# Engineering an antibody Fv against Mobilization protein

The target was Mobilization protein: MTPLEYYLKRKEDSRQELATLIAQANQLIGDTHNSLNTHTNQGSNIGNIKMLSQQLQQLTSRIELEKQKGDMLESICLTLTTEG

The starting Fv, numbered sequentially along each chain, was: VH: DVQLQESGPSLVKPSQTLSLTCSVTGDSVSNNDWSWIRKFPGNRLEYMGYVNRYGNTYYNPSLKSRISITRDTSKNQYYLDLNSVTTEDTATYYCANYSFDYWGQGTLVTVSA VL: DIVLTQSPATLSVTPGNSVSLSCRASQSVGTDFHWYQQKSHESPRLLIKYIVVRDSGIPSRFRGRGRGTRFRLSINSVETEDFGMYFCQQRGTLPLTFGGGTKLEIK

Here is the predicted structure of the unmutated complex.
Amino acid sequence: MTPLEYYLKRKEDSRQELATLIAQANQLIGDTHNSLNTHTNQGSNIGNIKMLSQQLQQLTSRIELEKQKGDMLESICLTLTTEG
Amino acid sequence: DVQLQESGPSLVKPSQTLSLTCSVTGDSVSNNDWSWIRKFPGNRLEYMGYVNRYGNTYYNPSLKSRISITRDTSKNQYYLDLNSVTTEDTATYYCANYSFDYWGQGTLVTVSA
Amino acid sequence: DIVLTQSPATLSVTPGNSVSLSCRASQSVGTDFHWYQQKSHESPRLLIKYIVVRDSGIPSRFRGRGRGTRFRLSINSVETEDFGMYFCQQRGTLPLTFGGGTKLEIK
């Protein structure tokens, strides 16, 4: 495996991790939406909204870091393509 | 080895829905991201969209929401539906994985009255 | 949409000679830039991925290079099986786009 092939694989892994994080956010939003539509009592809905807010903030932070990692991997790949 | 095969009608009337199936062998449809591409007369290629391994989709805005891409993991297939076709939708349709290292044979679909 | 412009549209070459095919992007595309060959009555075949990496089984006479908006595919000592259509592709920005193609034909 050449260095370029190694970092291209790491870039693809980062793209897949970003897709995973976005899928987790979509699932979380969907689950919360369904819970709010099924339960009309006040206590359950407040807790679900608070949990959504906390989890989305964590996912946002992870998504931002993963994007930064992907951008760095892209930069490395660009350098390696010009050295040939 | 992964193999892809398109199937569906070769002739569709204007205003109808074009429906195609891509059968995948050698890998699970849930392990990859899958695309539809078409090639018009005159050799112009157009990317139509994908369904990813989580079931989420992207559609080329040029298709104006006429497109739907779905999958059936139990049959190991994914599908293209293109609504309200016109003669301008006449093309060879290809299924492919997102890396484009596996392509189906292509199927010519003619839209004609 | 990122427009990929291939030139020339048709390239006539005697087998044994070398050629270079151009692809220009309307904006920078990064490393997610690829080349395909399509012969008559066949599906496209991936040749070069990520600007420079030959796909498995691709002969070393095929070489890619480029950066930013300008890319080239070189074929050293063209062989008779090389005649056909060549397409460039960017996959970095949705929608994915292809060039209009270069037809490589016998002179």
């Amino acid at each position: 495996m050449t260095p370029l092939e190694y970092y291209l694989k790491r870039k693809e892994d980062s793209r897949q991790e970003l897709a995973t994080l976005i899928a987790q956010a979509n699932q979380l939003i969907g689950d919360t939406h369904n819970s709010l539509n099924t339960h009309t009592n006040q206590g359950s809905n407040i807790g679900n909204i608070k949990m959504l807010s906390q989890q989305l903030q964590q996912l946002t932070s992870r998504i931002e870091l993963e994007k930064q990692k992907g951008d760095m991997l892209e930069s490395i790949c660009l350098t390696l393509t010009t050295e040939g | 080895d992964v193999q892809l095969q398109e199937s569906g009608p070769s002739l569709v009337k204007p205003s109808q829905t074009l429906s195609l199936t891509c059968s995948v062998t050698g890998d699970s449809v849930s392990n990859n991201d899958w695309s539809w591409i078409r090639k018009f007369p005159g050799n112009r290629l157009e990317y139509m969209g994908y369904v990813n391994r989580y079931g989420n989709t992207y559609y080329n805005p040029s298709l104006k929401s006429r497109i739907s891409i779905t999958r059936d993991t139990s049959k190991n297939q994914y599908y293209l539906d293109l609504n309200s076709v016109t003669t301008e939708d006449t093309a060879t349709y290809y299924c492919a994985n997102y890396s484009f290292d596996y392509w189906g044979q292509g199927t010519l679909v003619t839209v004609s009255a | 949409d990122i427009v990929l412009t291939q030139s020339p549209a048709t390239l006539s070459v005697t087998p044994g000679n070398s050629v270079s095919l151009s692809c220009r992007a309307s904006q920078s595309v990064g490393t997610d830039f690829h080349w395909y060959q399509q012969k008559s009555h066949e599906s496209p075949r991936l040749l070069i991925k990520y600007i420079v990496v030959r796909d498995s089984g691709i002969p070393s006479r095929f070489r890619g290079r480029g950066r930013g908006t300008r890319f080239r595919l070189s074929i050293n000592s063209v062989e008779t099986e090389d005649f056909g259509m060549y397409f460039c592709q960017q996959r970095g920005t949705l929608p994915l786009t292809f060039g209009g193609g270069t037809k490589l034909e016998i002179k």

All structures and binding outcomes described here were predicted by computation, and none was measured in an assay.

## Light-chain D32L and Y50I

Introduced into the starting design, light-chain D32L and Y50I produced a large loss in predicted binding. Y50, in CDR-L2, had rested against target L8, while D32, in CDR-L1, had grazed target K11. The variant could not be placed reliably on the target, so the cost of losing the aromatic ring or the charge remained unclear.

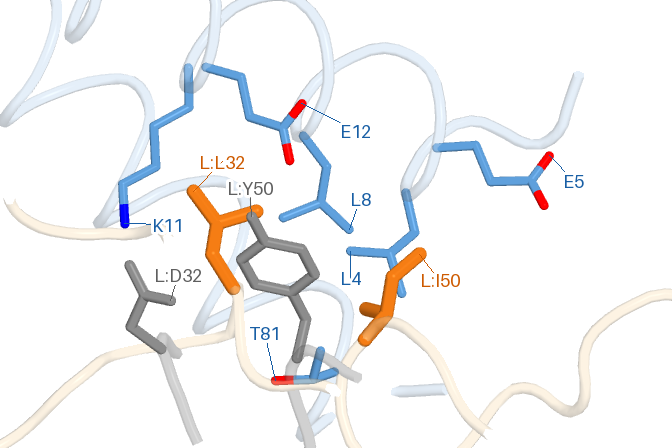
Light-chain Y50I and D32L near target L8, K11 and E12, with old side chains gray, new ones orange and target residues blue. The close-ups each come from a single predicted structure, whose polar contacts are dashed; the text goes by what most predictions agree on, which may be fewer bonds.

## Heavy-chain D33Y and Y54H

With heavy-chain D33Y and Y54H, the modelled interaction was severely undermined. D33, in CDR-H1, had formed a salt bridge with target R15. Y54, in CDR-H2, had covered target A19, T20 and A23 and hydrogen-bonded to T20. No dependable structure emerged, and neither replacement could be blamed individually.

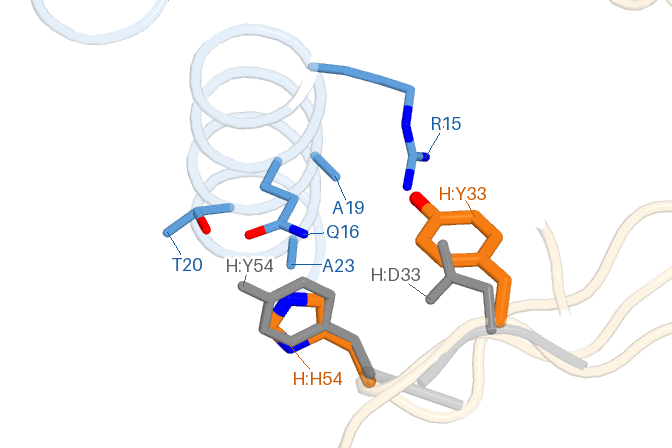
Heavy-chain Y54H and D33Y, superimposed on the earlier pose, near target R15, T20 and A23.

## Heavy-chain Y54F and light-chain I51Y

Adding heavy-chain Y54F and light-chain I51Y was predicted to make binding much weaker. The first removed the hydroxyl from a side chain that had hydrogen-bonded to target T20. The second enlarged a CDR-L2 residue that had only brushed target T81. Either might have mattered, but the variant's binding geometry was uncertain.

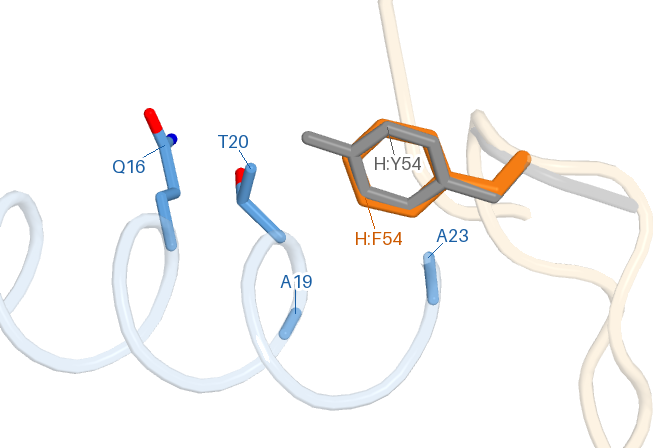
Heavy-chain Y54F, superimposed on the earlier pose, near target A19, T20 and A23.

## Heavy-chain Y98H and light-chain Y50V

Placed in the current lead, still the starting design, heavy-chain Y98H and light-chain Y50V caused a steep fall in predicted binding. Y98, in CDR-H3, had lain against target R15, and Y50 against target L8. Smaller side chains may have covered these residues poorly, although no trustworthy complex was available to show it.

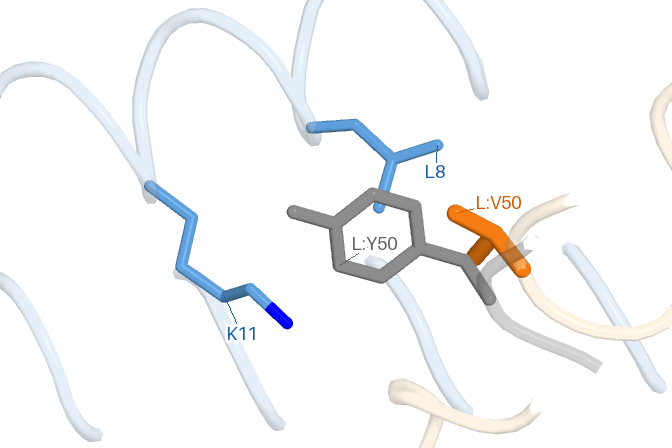
Light-chain Y50V beside target L8 and K11.

## Heavy-chain Y54M and light-chain G30N

Owing to heavy-chain Y54M and light-chain G30N, the computed interaction was weakened. M54 still met target A19 and T20 but lacked tyrosine's contact with A23 and its hydrogen bond to T20. N30 settled against target E74, which glycine had scarcely reached, and heavy-chain D33 gained a hydrogen bond to target Q16. These gains apparently did not offset the lost contacts or, possibly, the loss of glycine's flexibility.

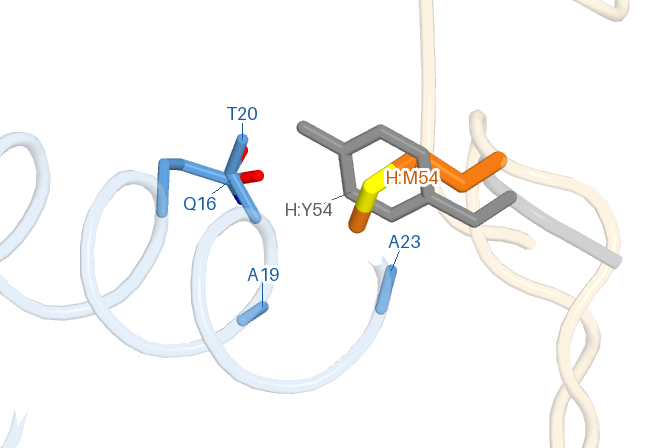
Heavy-chain Y54M beside target Q16, A19, T20 and A23.

## Heavy-chain D33Y and R53F

Adding heavy-chain D33Y and R53F was expected to weaken binding greatly. Both original residues had been near target R15, with D33 attracting it and R53, in CDR-H2, presenting a like charge. Any relief of repulsion seemed insufficient, though the lack of a credible bound structure left the cause open.

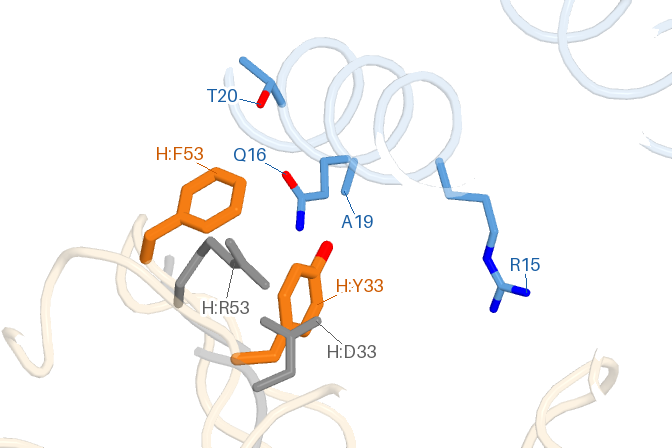
Heavy-chain R53F and D33Y near target R15 and Q16.

## Light-chain T31Y and I51T

Introduced into the current lead, light-chain T31Y and I51T sharply reduced predicted binding. T31, in CDR-L1, had hydrogen-bonded to target K11 and E74 and nestled against E74, C77 and L78, whereas I51 had made little contact. Tyrosine may have been too bulky for threonine's niche, but the variant had no reliable placement, and neither replacement was tested alone.

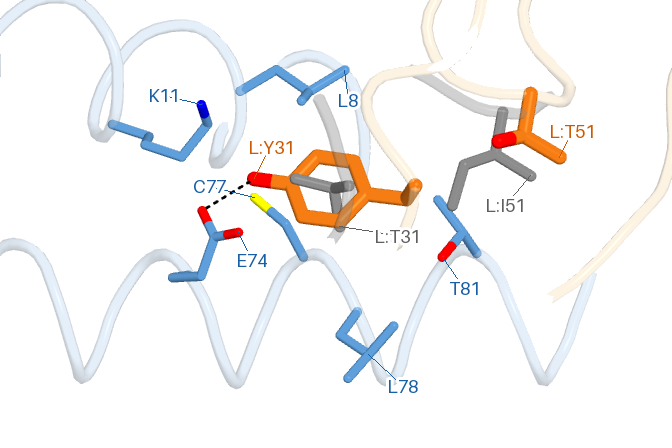
Light-chain T31Y and I51T near target K11, E74, C77, L78 and T81.

## Heavy-chain Y54V and light-chain G30D

With heavy-chain Y54V and light-chain G30D, the modelled interaction was badly undermined. A valine side chain could not reproduce the hydrogen bond to target T20, and aspartate put a negative charge at a position near target E74. Both explanations remained inferences, since the new contacts could not be established.

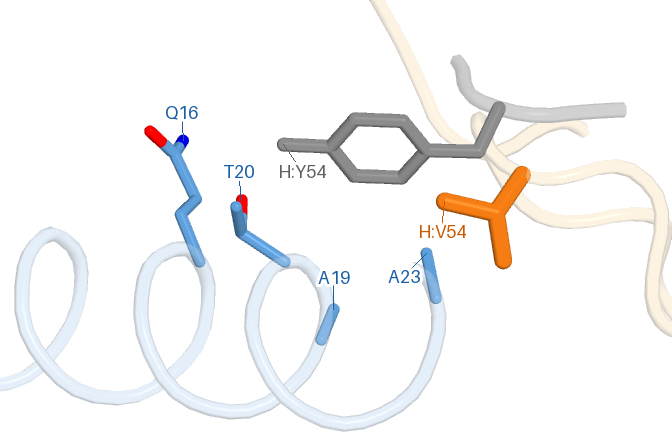
Heavy-chain Y54V beside target A19, T20 and A23.

## Heavy-chain N56M and light-chain V52I

Adding heavy-chain N56M and light-chain V52I was predicted to make binding tighter. In CDR-H2, N56 had only skimmed target A23 and N26, whereas M56 lay against both and reached I22. In CDR-L2, I52 kept valine's contact with target T81 and added L4 and G84. Both longer, nonpolar side chains plausibly buried more surface, although their shares were not separated. This variant became the current lead.

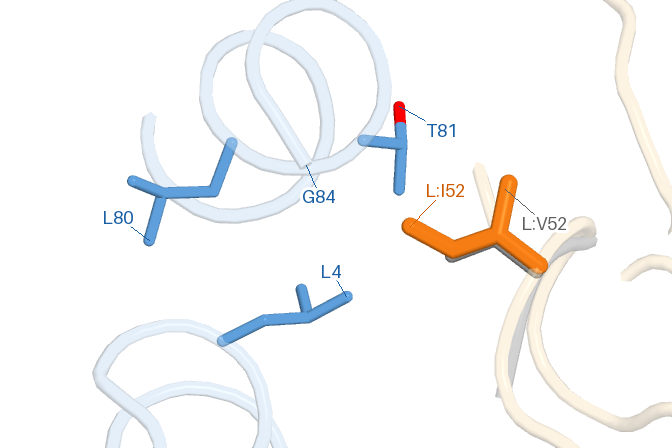
Light-chain V52I among target L4, T81 and G84.

## Light-chain D32E and I52N

Introduced into the current lead, light-chain D32E and I52N produced a large loss in computed binding. D32E lengthened an acidic side chain near target K11, while I52N put a polar amide where isoleucine had touched target L4, T81 and G84. Lost hydrophobic contact was a reasonable explanation, but the complex was too uncertain to confirm it.

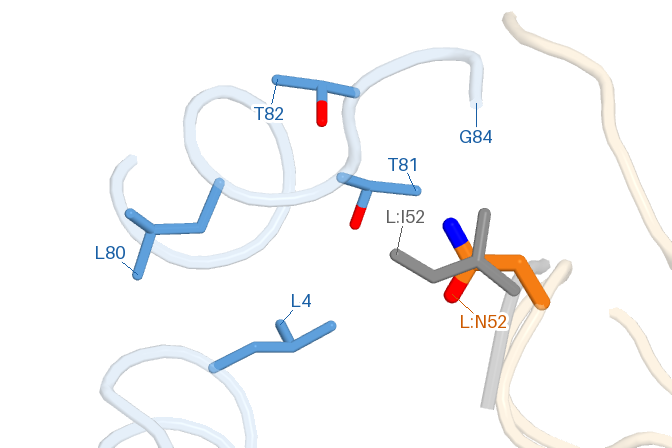
Light-chain I52N among target L4, T81 and G84.

## Heavy-chain Y54H

Through heavy-chain Y54H alone, the predicted interaction was reinforced, and the replacement joined the current lead. Like tyrosine, histidine touched target A19, T20 and A23 and hydrogen-bonded to T20, so the contacts did not explain the gain. The result suggested that D33Y had been the liability in their earlier pairing, although the background had since changed.

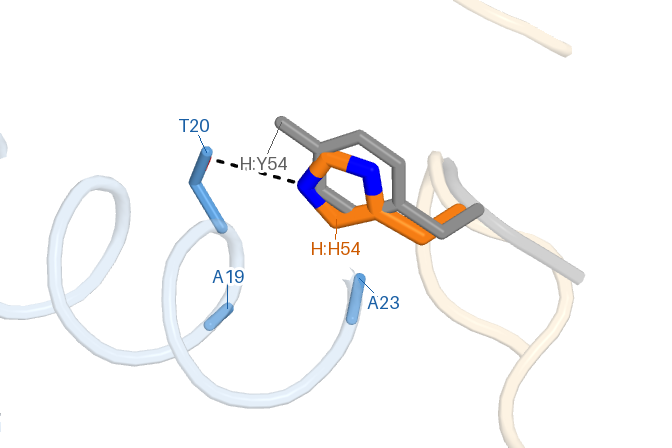
Heavy-chain Y54H beside target A19, T20 and A23.

## Heavy-chain Y98F and light-chain D32Y

Adding heavy-chain Y98F and light-chain D32Y was expected to make binding weaker. F98 retained only a marginal contact with target R15. In the current lead, D32 had formed a salt bridge with target K11, which Y32 exchanged for packing against K11 and E74. Either the missing hydroxyl or the missing charge could have been responsible.

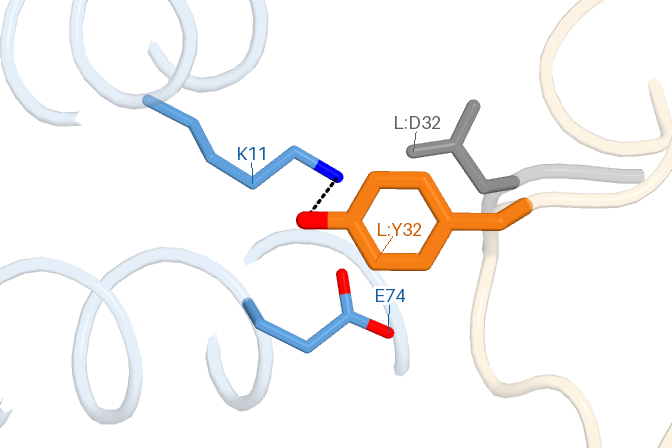
Light-chain D32Y beside target K11 and E74.

## Heavy-chain D33Y and Y98N

Built into the current lead, heavy-chain D33Y and Y98N caused a large drop in predicted binding. Y33 gave up the salt bridge with target R15 for glancing contacts with R15, Q16 and A19. N98 hydrogen-bonded to target E12 but no longer lay against R15.

Elsewhere, heavy-chain N32 gained a hydrogen bond to target Q16, heavy-chain R53 was no longer close to R15, and light-chain D32 neared the like charge of target E74. Losing both favorable contacts with R15 without adequate compensation may have explained the drop.

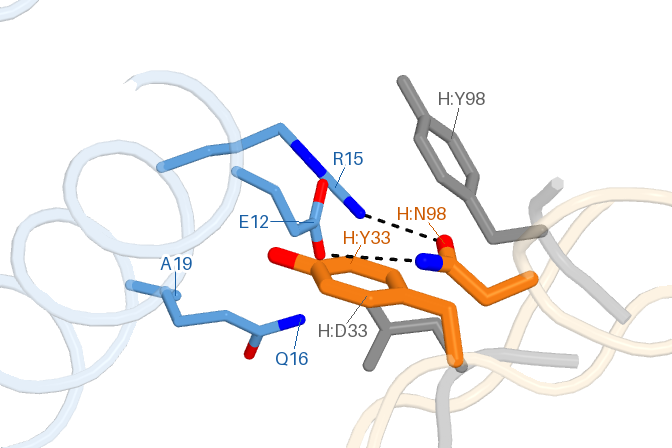
Heavy-chain D33Y and Y98N near target E12, R15, Q16 and A19.

## Light-chain G92R and L96W

With light-chain G92R and L96W, both in CDR-L3, the modelled interaction was strengthened, and both were carried forward. Their own contacts did not explain this. Neither original residue had consistently touched the target, nor did W96, and R92 sat near the like charge of target R15.

The surrounding interface, however, rearranged. Heavy-chain Y98 switched from R15 to target E12, gaining both packing and a hydrogen bond there. R15 lost its salt bridge with heavy-chain D33 and its unfavorable proximity to heavy-chain R53, while light-chain D32 approached the like charge of E12. The benefit may therefore have been indirect.

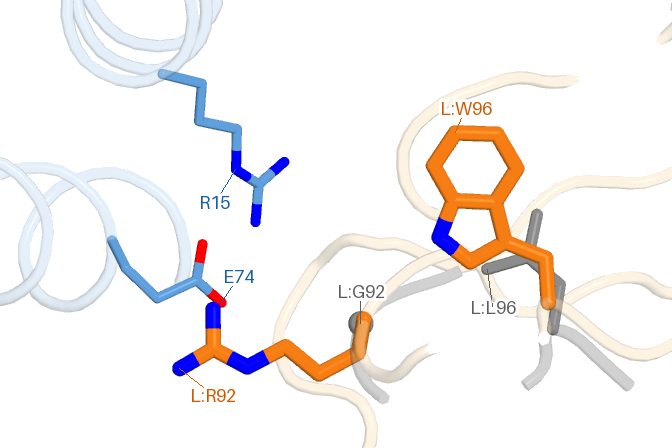
Light-chain G92R and L96W with target R15 and E74.

## Light-chain R92K

Adding light-chain R92K was predicted to make binding weaker. Lysine made no persistent target contact, and the rearrangement partly reversed. Heavy-chain D33 regained its salt bridge with target R15, heavy-chain Y98 left target E12 for R15, and light-chain D32 was no longer near E12. Positive charge alone thus seemed insufficient, and arginine's broad guanidinium group may have favored the other arrangement.

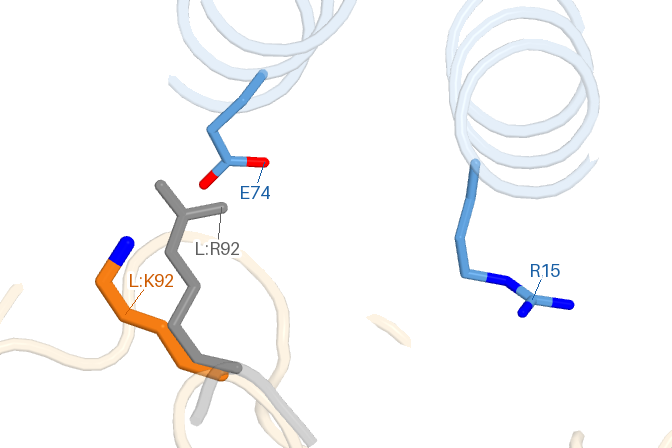
Light-chain R92K with target R15 and E74.

## Heavy-chain R53E

Introduced into the current lead, heavy-chain R53E produced a loss in computed binding. R53 had rested against target Q16 and hydrogen-bonded to it, whereas the shorter glutamate found no lasting partner. Heavy-chain Y98 moved its hydrogen bond from target E12 to R15, and light-chain D32 lost a salt bridge with R15 along with its proximity to E12. The charge reversal appeared to cost contacts in both chains, and R53 was retained.

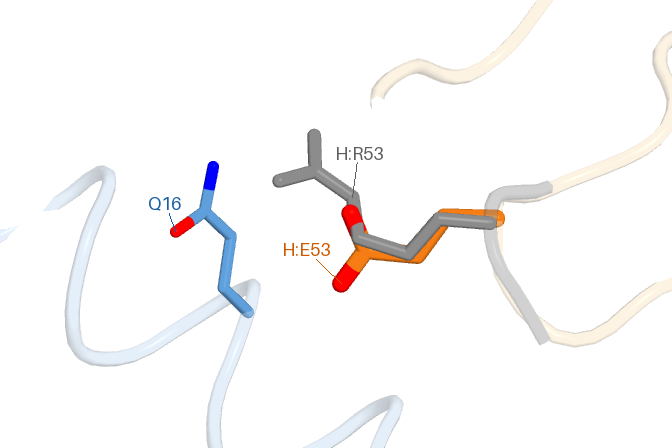
Heavy-chain R53E beside target Q16.

## The resulting design

The best design combined heavy-chain Y54H and N56M with light-chain V52I, G92R and L96W. Its interface was modelled with confidence, and its predicted binding was far better than that of the starting Fv.

Its sequence was: VH: DVQLQESGPSLVKPSQTLSLTCSVTGDSVSNNDWSWIRKFPGNRLEYMGYVNRHGMTYYNPSLKSRISITRDTSKNQYYLDLNSVTTEDTATYYCANYSFDYWGQGTLVTVSA VL: DIVLTQSPATLSVTPGNSVSLSCRASQSVGTDFHWYQQKSHESPRLLIKYIIVRDSGIPSRFRGRGRGTRFRLSINSVETEDFGMYFCQQRRTLPWTFGGGTKLEIK

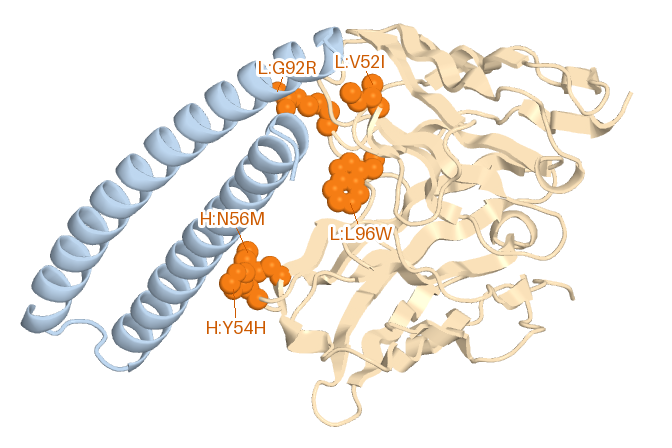
The final complex, with the target pale blue, the binder pale orange and side chains that differ from the start as orange spheres.

## What the target wants from a binder

Along the helical stretch from target E12 to N26, the predictions favored four heavy-chain features: tyrosine at 98 for E12, arginine at 53 for Q16, a hydrogen-bonding ring at 54 (preferably histidine) for T20 and A23, and a long nonpolar side chain at 56 for I22, A23 and N26.

In the light chain, they favored small, polar T31 against target K11, E74, C77 and L78, acidic D32 for K11 and R15, and aromatic Y50 for L8 and E12. Aliphatic light-chain residues 51 to 53 covered target L4 and T81, while light-chain framework R67 met target T82. Arginine was preferred to lysine at light-chain 92, alongside W96, whose own contribution was never isolated.

The predictions disfavored glutamate at heavy-chain 53. They also went against variants with tyrosine at heavy-chain 33 or light-chain 31 or 32, a nonpolar residue at heavy-chain 54, a polar one at light-chain 52, or replacements of heavy-chain Y98 or light-chain G30, Y50 or I51, although these warnings all came from paired replacements. Overall, the predictions rewarded the fit of the whole interface, even where that meant giving up a salt bridge or tolerating nearby like charges.